# Nanobody design against a Sigma-70 family sigma factor

The target was a Sigma-70 family RNA polymerase sigma factor from *Actinoplanes italicus*, possibly a single domain of it.

Target sequence: MPDVRVDSVDGPVTQRAAMLSALSALTSRQRAVIVLRFFCDLSVEQAAVELNCTAGTVKSQTSKALQAMRTAMTGEEAEVHRG

Starting nanobody (VHH) sequence: QVQLQESGGGLVAAGGSLRLSCAASGNIYIIVVTGWYRQAPGKERELVASITRSGRTDYADSVKGRFTISRDNAKNTVYLAMASLKPEDTAVYYCAARDLFNGATGLLRERYVSYWGQGTQVTVSS

Backbone model:
């Protein structure tokens, strides 16, 4: 049986794992806003109600979460290895 | 890197039906909205229909009640079922998708499209 673990970022298993890993690296609040806003399709106001926070907090957490996920999934900060 | 591949275009008589497919491959987990644009000769490209990851749909007024967009998550494929076709539906139909990193939410507006397919021709004869 060939090795099912692939070093390439092209494989579906690798791509799914990278997404799950990036989500896992977020804070609980950051993960919640990403899921609510983009996968559940809630507005900023709806997400604020669900999270019992302000719309401003939703917006700032969304911005921080997207930046962190972009970095994790593109690998650009992965080159800065934390010791 | 997401690739979108359309299929299902062709020639159909007025009043007929056709189903387009858009199969996504590559880093599909970042896609949050998928939809269909069309461009008739000499016309501007226009949004036909879109579907979000949660299943919320939107349609152009000109196709409401005749077209249905749907998603099969197991196949990573979005479909456009077109019924009661009219000659004015003749166009190249493009699959389009927006990724999460675009930052936009809501409808699939053209300036926020992250990935385009190559297009499939639909021709409706009278």
């Amino acid at each position: 049986m060939p090795d099912v673990r692939v070093d390439s970022v092209d494989g579906p298993v690798t791509q799914r794992a990278a997404m799950l890993s990036a989500l896992s690296a977020l804070t609980s609040r950051q993960r919640a806003v990403i899921v609510l806003r983009f996968f559940c399709d809630l507005s900023v106001e709806q997400a604020a109600v669900e999270l019992n926070c302000t719309a401003g907090t939703v917006k700032s957490q969304t911005s921080k979460a997207l930046q962190a996920m972009r970095t994790a999934m593109t690998g650009e900060e992965a080159e800065v290895h934390r010791g | 890197q997401v690739q979108l591949q359309e299929s299902g275009g062709g020639l159909v008589a007025a009043g007929g039906s056709l189903r387009l497919s858009c199969a996504a491959s590559g880093n599909i987990y970042i896609i949050v909205v998928t939809g269909w644009y069309r461009q008739a000769p000499g016309k501007e490209r226009e949004l036909v229909a879109s579907i979000t990851r949660s299943g919320r749909t939107d349609y152009a007024d000109s196709v409401k009640g005749r077209f249905t967009i749907s998603r099969d998550n197991a196949k990573n494929t979005v479909y456009l079922a077109m019924a009661s076709l009219k000659p004015e539906d003749t166009a190249v139909y493009y699959c389009a998708a927006r990724d999460l990193f675009n930052g936009a939410t809501g409808l699939l507006r053209e300036r926020y499209v992250s990935y385009w397919g190559q297009g499939t021709q639909v021709t409706v004869s009278s």

The site combined a largely hydrophobic helical surface, including Met19, Ile34, Phe38, Phe39, Leu66, Met69 and Met73, with polar residues such as Gln15, Arg37, Asp41 and Arg70. Nanobody residues are numbered sequentially along the chain.

All structures and changes in binding came from computation, not experiment. Each design was built on, and compared with, the parent sequence, meaning the best one up to that point.

## 1. Y29F, R56Y and L100F

The nanobody's Tyr29 (CDR1) lay against target Gln15, Arg16 and Met19, Arg56 (CDR2) grazed Asp41, and Leu100 (CDR3) nestled among Ile34, Phe38, Leu66 and Met69. Together, the substitutions were predicted to impair binding severely. No reliable pose emerged. A ring at 100 may have crowded its hydrophobic niche, but that substitution was not tested alone.

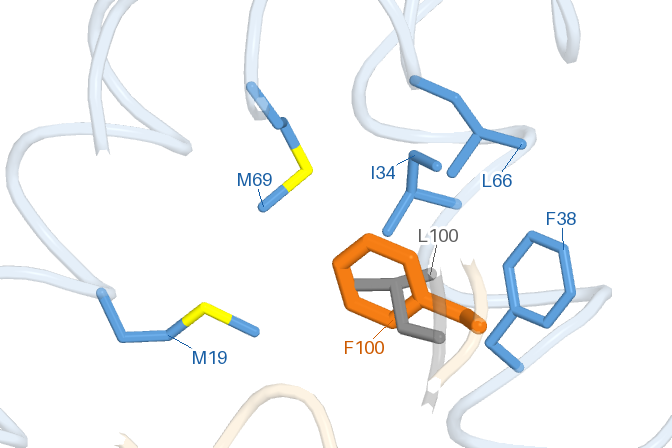
L100F is shown with target Ile34, Phe38, Leu66 and Met69, with the old side chain gray, the new one orange and target residues blue. Each close-up shows one of several predicted models, with close polar atoms joined by dashes; the text goes by what most predictions agree on, which may be fewer bonds.

## 2. F101L

Phe101 in CDR3 rested on target Met69, Arg70 and Met73, with a backbone hydrogen bond to Arg70. Computed binding went up with leucine, and this design became the parent sequence. Leu101 kept all those contacts, while neighboring Leu100 gained one with target Phe39. The smaller, more flexible side chain may have let the loop settle more comfortably.

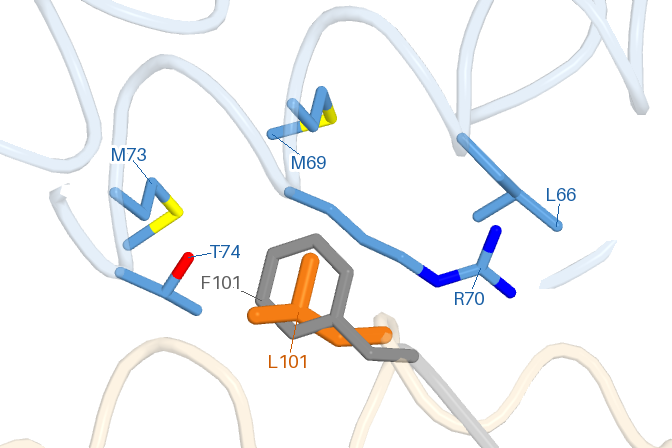
F101L is shown with target Met69, Arg70 and Met73.

## 3. G26F, I30V and A104T

In CDR1, Gly26 brushed target Gln15 and Ile30 leaned on Met73, while Ala104 in CDR3 just reached Phe38. The modelled interface deteriorated sharply. The nanobody could not be placed with confidence, so lost packing at 30 could not be distinguished from added bulk at 26 or 104.

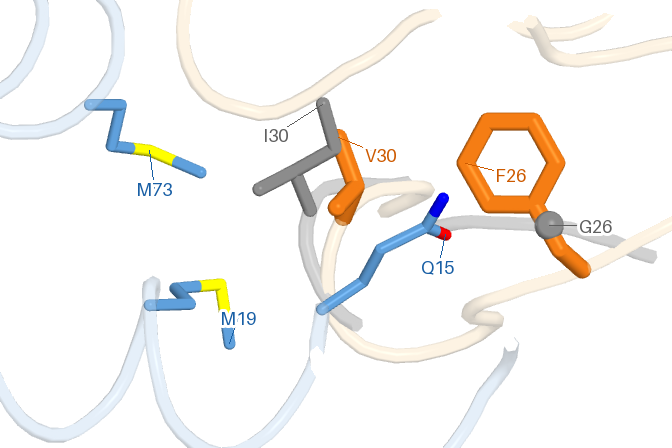
I30V and G26F are shown with target Gln15, Met19 and Met73.

## 4. R56Y

In the parent sequence, Arg56 formed a salt bridge with target Asp41. Tyrosine was computed to be unfavorable. It made only glancing contact with Asp41, and a neutral ring probably suited this acidic neighbor less well than a flexible, positive side chain.

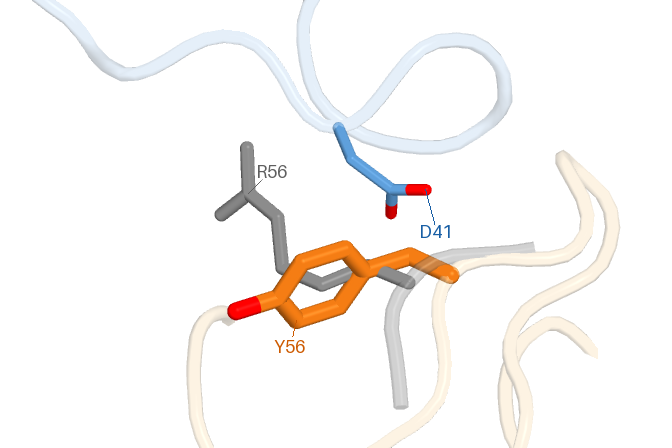
R56Y is shown with target Asp41.

## 5. G103E

Gly103 in CDR3 lightly touched target Phe38, Leu66 and Arg70. With glutamate, computed binding fell steeply, and no dependable pose remained. There may have been no room for a long side chain, or the loop may have needed glycine's backbone freedom.

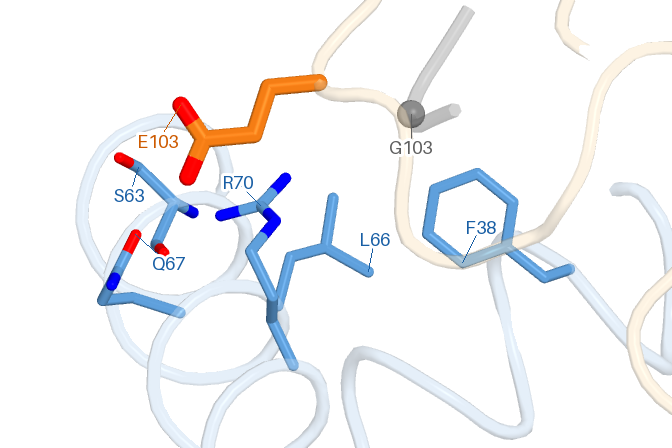
G103E is shown with target Phe38, Leu66 and Arg70.

## 6. T52N, S54Q and L101F

In CDR2, Thr52 contacted target Asp41 and Ser54 contacted Cys40; Leu101 lay on Met69, Arg70 and Met73. The combination was predicted to impair binding. Asn52 hydrogen-bonded to Asp41, and Gln54 and Phe101 kept their predecessors' partners, but Leu100 lost target Phe39. Reversing the gain from design 2 could account for the decline, leaving the CDR2 substitutions unresolved.

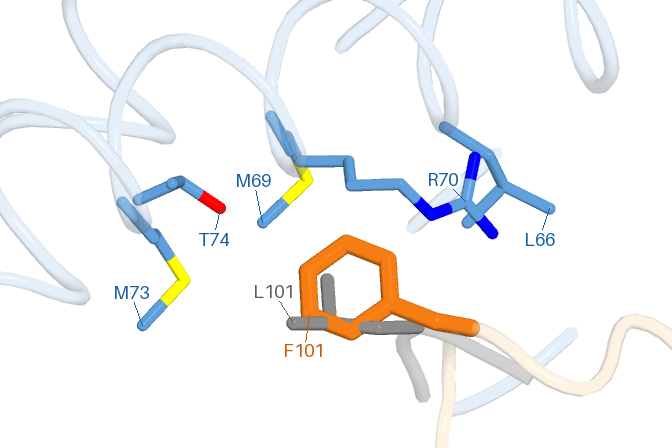
L101F is shown with target Leu66, Met69, Arg70 and Met73.

## 7. D58N, L101F and R111E

Neither Asp58 (CDR2) nor Arg111 (CDR3) had a steady target contact, whereas Leu101 met target Met69, Arg70 and Met73. Computed binding went down. Asn58 and Glu111 also lacked steady partners, and Phe101 kept the same ones, but Leu100 again lost target Phe39. The ring was a plausible cause, though the charge changes may have contributed.

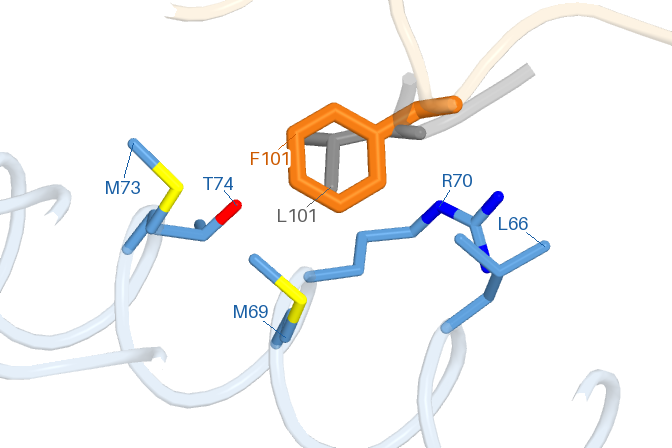
L101F is shown beside target Met69, Arg70 and Met73.

## 8. N27I

Asn27 in CDR1 lay against target Gln15. The modelled interface deteriorated with isoleucine, and the substitution was not kept here. Ile27 still touched Gln15, so the contacts did not explain the result.

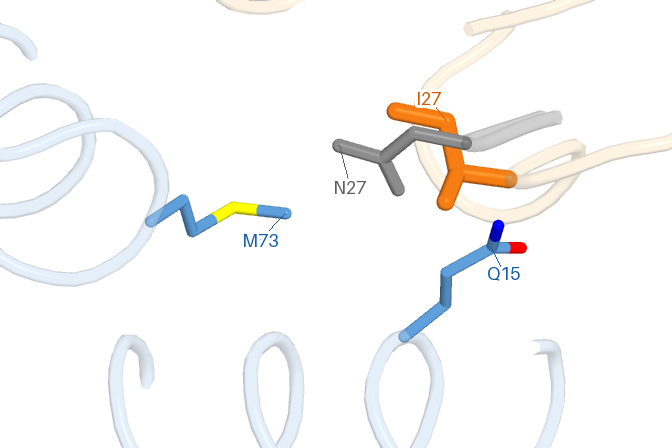
N27I is shown with target Gln15 and Met73.

## 9. G103K

This substitution returned to Gly103, in light contact with target Phe38, Leu66 and Arg70. Lysine was computed to be highly unfavorable and yielded no trustworthy pose. Since both charges had fared badly, the likely problem was size, backbone shape or burying any charge beside hydrophobic residues.

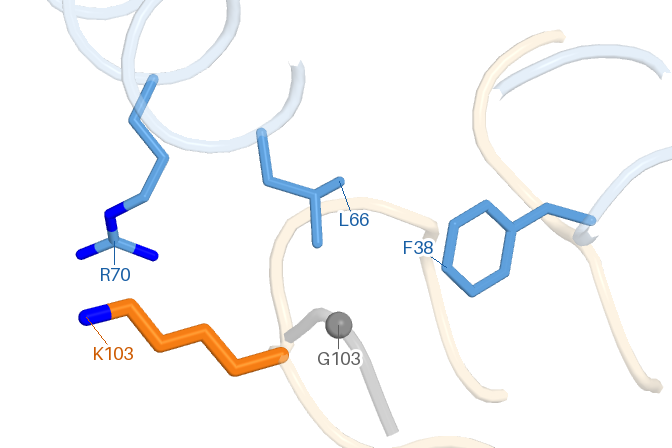
G103K is shown with target Phe38, Leu66 and Arg70.

## 10. R56K

Lysine replaced Arg56, the salt-bridge partner of target Asp41. Computed binding was essentially unchanged, and the parent sequence stayed. Lys56 only skimmed Asp41; Val32 also lost its contact with target Phe38, and Thr105 its hydrogen bond to Arg37. Set beside R56Y, this suggested that a nearby positive charge mattered more than the salt bridge itself.

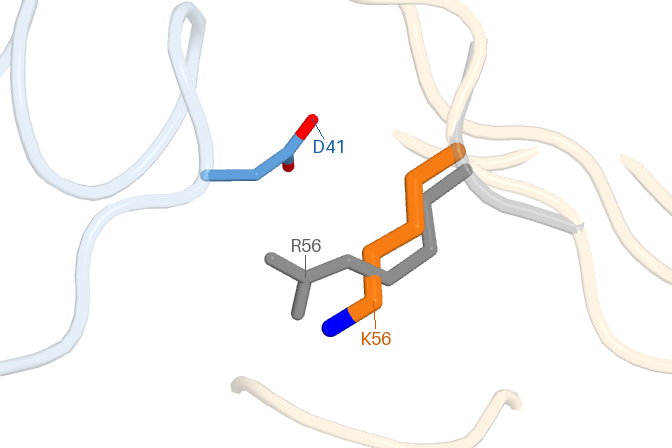
R56K is shown with target Asp41.

## 11. Y29E, L100W and T105Q

Tyr29 touched target Arg16 and Met19, and Leu100 sat among Ile34, Phe38, Phe39, Leu66 and Met69. Thr105 (CDR3) hydrogen-bonded to target Arg37 and rested on Phe38. The set was predicted to impair binding greatly, with no credible pose. A charge beside Met19, an oversized ring at 100 or the longer side chain at 105 could each have been responsible.

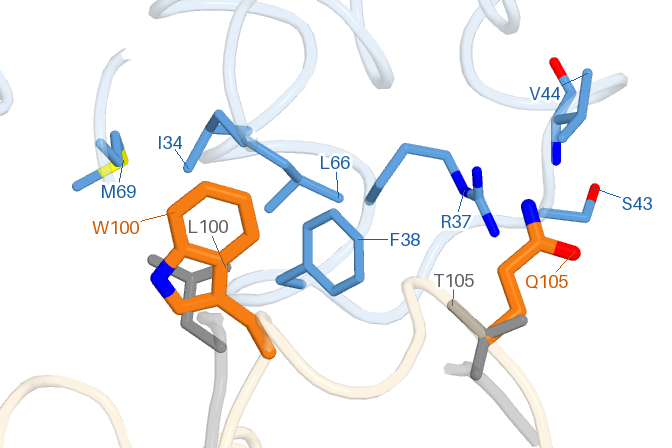
L100W and T105Q are overlaid on the earlier design's pose, with target Ile34, Arg37, Phe38, Leu66 and Met69.

## 12. Y29W, T52I and R56T

Tyr29 contacted target Arg16 and Met19, while Thr52 and Arg56 both engaged Asp41. The modelled interface deteriorated drastically, leaving the pose uncertain. Removing both a hydroxyl and a positive charge beside Asp41 may have been costly, though the three effects could not be separated.

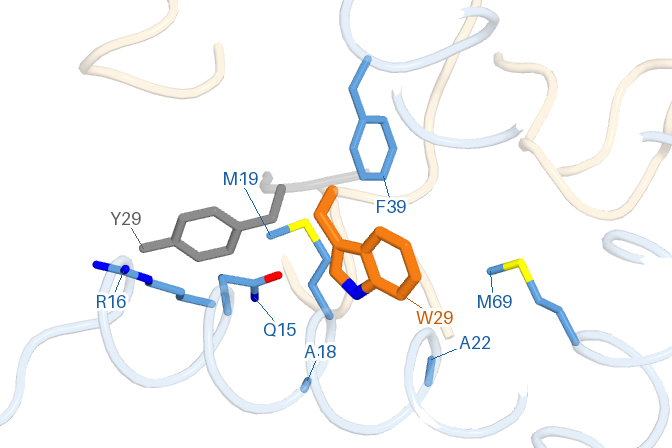
Y29W is shown with target Gln15, Arg16, Ala18, Met19 and Ala22.

## 13. Y29W, V32I and Y112D

Tyr29 lay on target Arg16 and Met19, Val32 (CDR1) touched Phe38, and Tyr112 (CDR3) had no steady partner. This combination was predicted to improve binding and became the parent sequence. Trp29 added target Gln15 and Ile32 added Phe39, although Leu100 lost Phe39; Asp112 made no steady contact. Larger hydrophobic side chains probably covered the surface better, but no substitution could be credited individually. Tryptophan alone was thus unlikely to explain design 12.

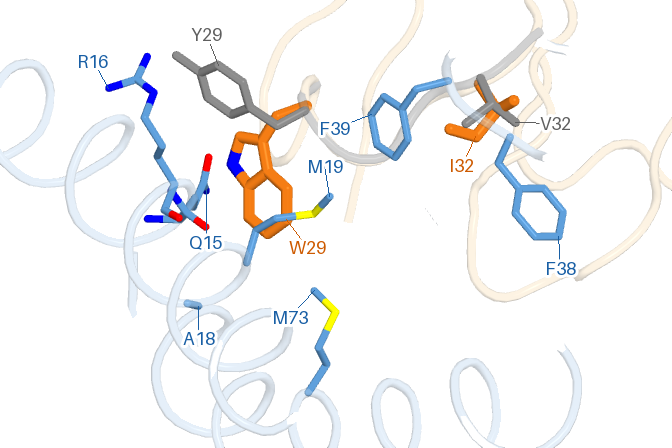
Y29W and V32I are shown with target Gln15, Arg16, Met19, Phe38 and Phe39.

## 14. L101F

Leu101 still contacted target Met69, Arg70 and Met73, with its backbone bonded to Arg70. On its own, phenylalanine was computed to be unfavorable. It kept the packing but lost the hydrogen bond. That bond had survived in earlier Phe101 designs, so a subtly poorer fit seemed the more general explanation.

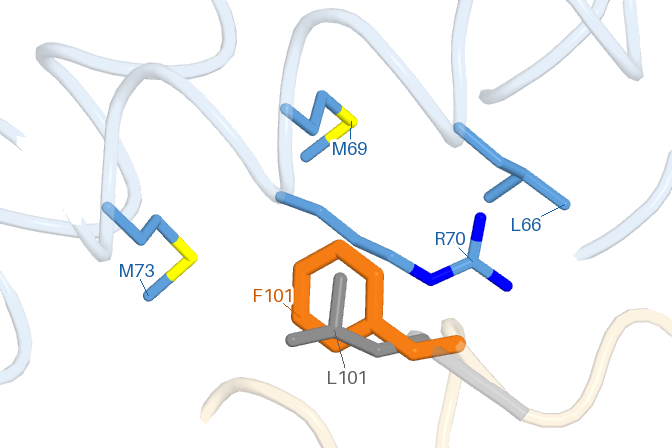
L101F is shown against target Leu66, Met69, Arg70 and Met73.

## 15. V33T and L101F

Val33 in CDR1 had no steady target contact, and Leu101 lay on target Met69, Arg70 and Met73. Computed binding held about level, and the parent sequence was retained. Phe101 kept those partners and the backbone bond, while Ile30 lost target Met73 and Leu100 lost Ile34. Comparison with design 14 suggested that Thr33 offset the ring's cost, presumably indirectly, as it had no steady target contact.

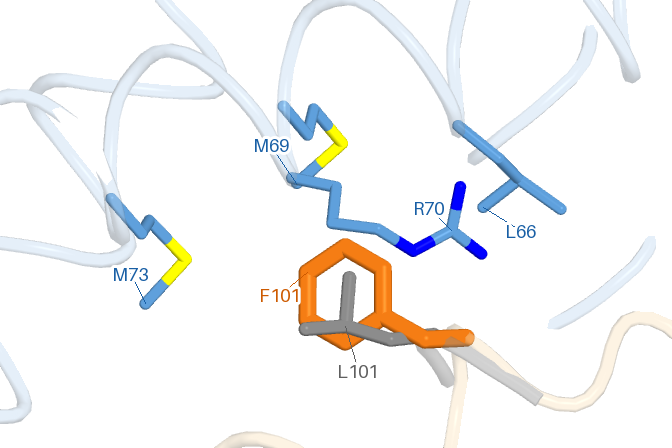
L101F is shown next to target Met69, Arg70 and Met73.

## 16. N27I and V33T

Asn27 now touched target Gln15 and formed a backbone hydrogen bond with it; Val33 had no steady partner. The modelled interface improved, and both substitutions were carried forward. Ile27 only grazed Gln15, Thr33 made no steady contact, and Trp29 lost target Arg16. However, Gly26, Ile28 and Trp29 all gained backbone hydrogen bonds to Gln15, suggesting that CDR1 had resettled. Given design 8, any benefit of Ile27 probably depended on Thr33 or the substitutions from design 13.

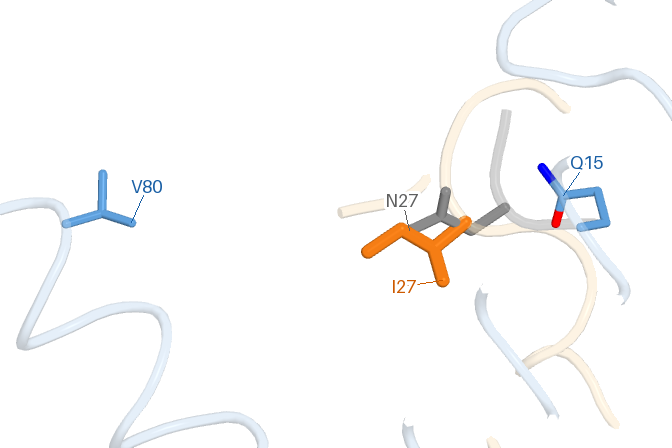
N27I is shown with target Gln15 and Val80.

## 17. W29Y and A104P

Trp29 spanned target Gln15, Ala18, Met19, Ala22, Met69 and Met73, with a backbone hydrogen bond to Gln15. Ala104 lightly touched target Phe38. Computed binding dropped heavily, and no convincing pose was found. Tyrosine would cover less surface, but earlier parent sequences had tolerated it, so proline may also have distorted CDR3.

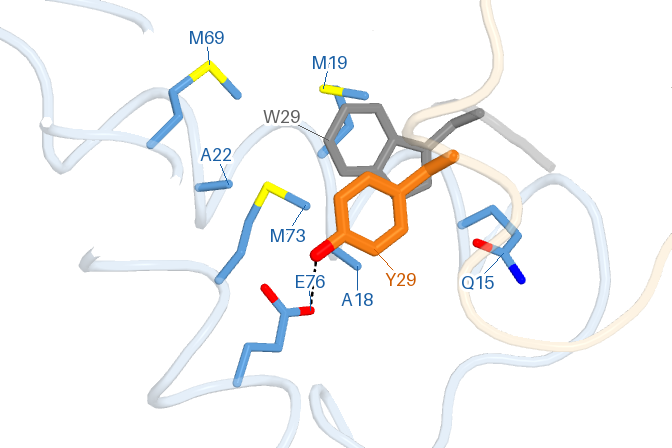
W29Y is shown with target Gln15, Ala18, Met19, Ala22, Met69 and Met73.

## The resulting nanobody

Design 16 was the best overall, carrying N27I, Y29W, V32I, V33T, F101L and Y112D. Its interface was modelled with confidence, and its predicted binding was far better than that of the starting nanobody.

Final sequence: QVQLQESGGGLVAAGGSLRLSCAASGIIWIIITTGWYRQAPGKERELVASITRSGRTDYADSVKGRFTISRDNAKNTVYLAMASLKPEDTAVYYCAARDLLNGATGLLRERDVSYWGQGTQVTVSS

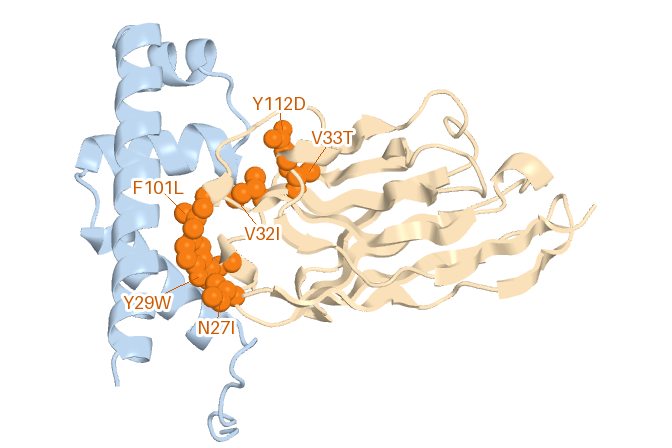
The final complex is shown with the target pale blue, the nanobody pale orange and side chains that differ from the start as orange spheres.

## What the target favors in a binder

The predictions favored well-fitted hydrophobic side chains over the helices. In CDR3, Leu100 sat among target Ile34, Phe38, Leu66 and Met69, and leucine suited 101 better than phenylalanine. In CDR1, Trp29 spread across target Met19 and its neighbors, Ile30 met Met73, and Ile32 covered Phe38 and Phe39, the latter also touched by CDR2's Arg53.

Polar contacts completed the modelled interface: the CDR1 backbone bonded to target Asp10 and Gln15, the Leu101 backbone to Arg70, the hydroxyl-bearing Thr52 and Ser54 to Asp41, and Thr105 to Arg37. Arginine or lysine suited nanobody position 56, and Thr33 appeared to help indirectly.

The predictions argued most clearly against replacing Gly103 with a long, charged residue, and also against tyrosine at 56. Aromatic rings at 100 and replacements for Ala104 appeared only in poorly performing combinations, so they remained suspect without being individually ruled out.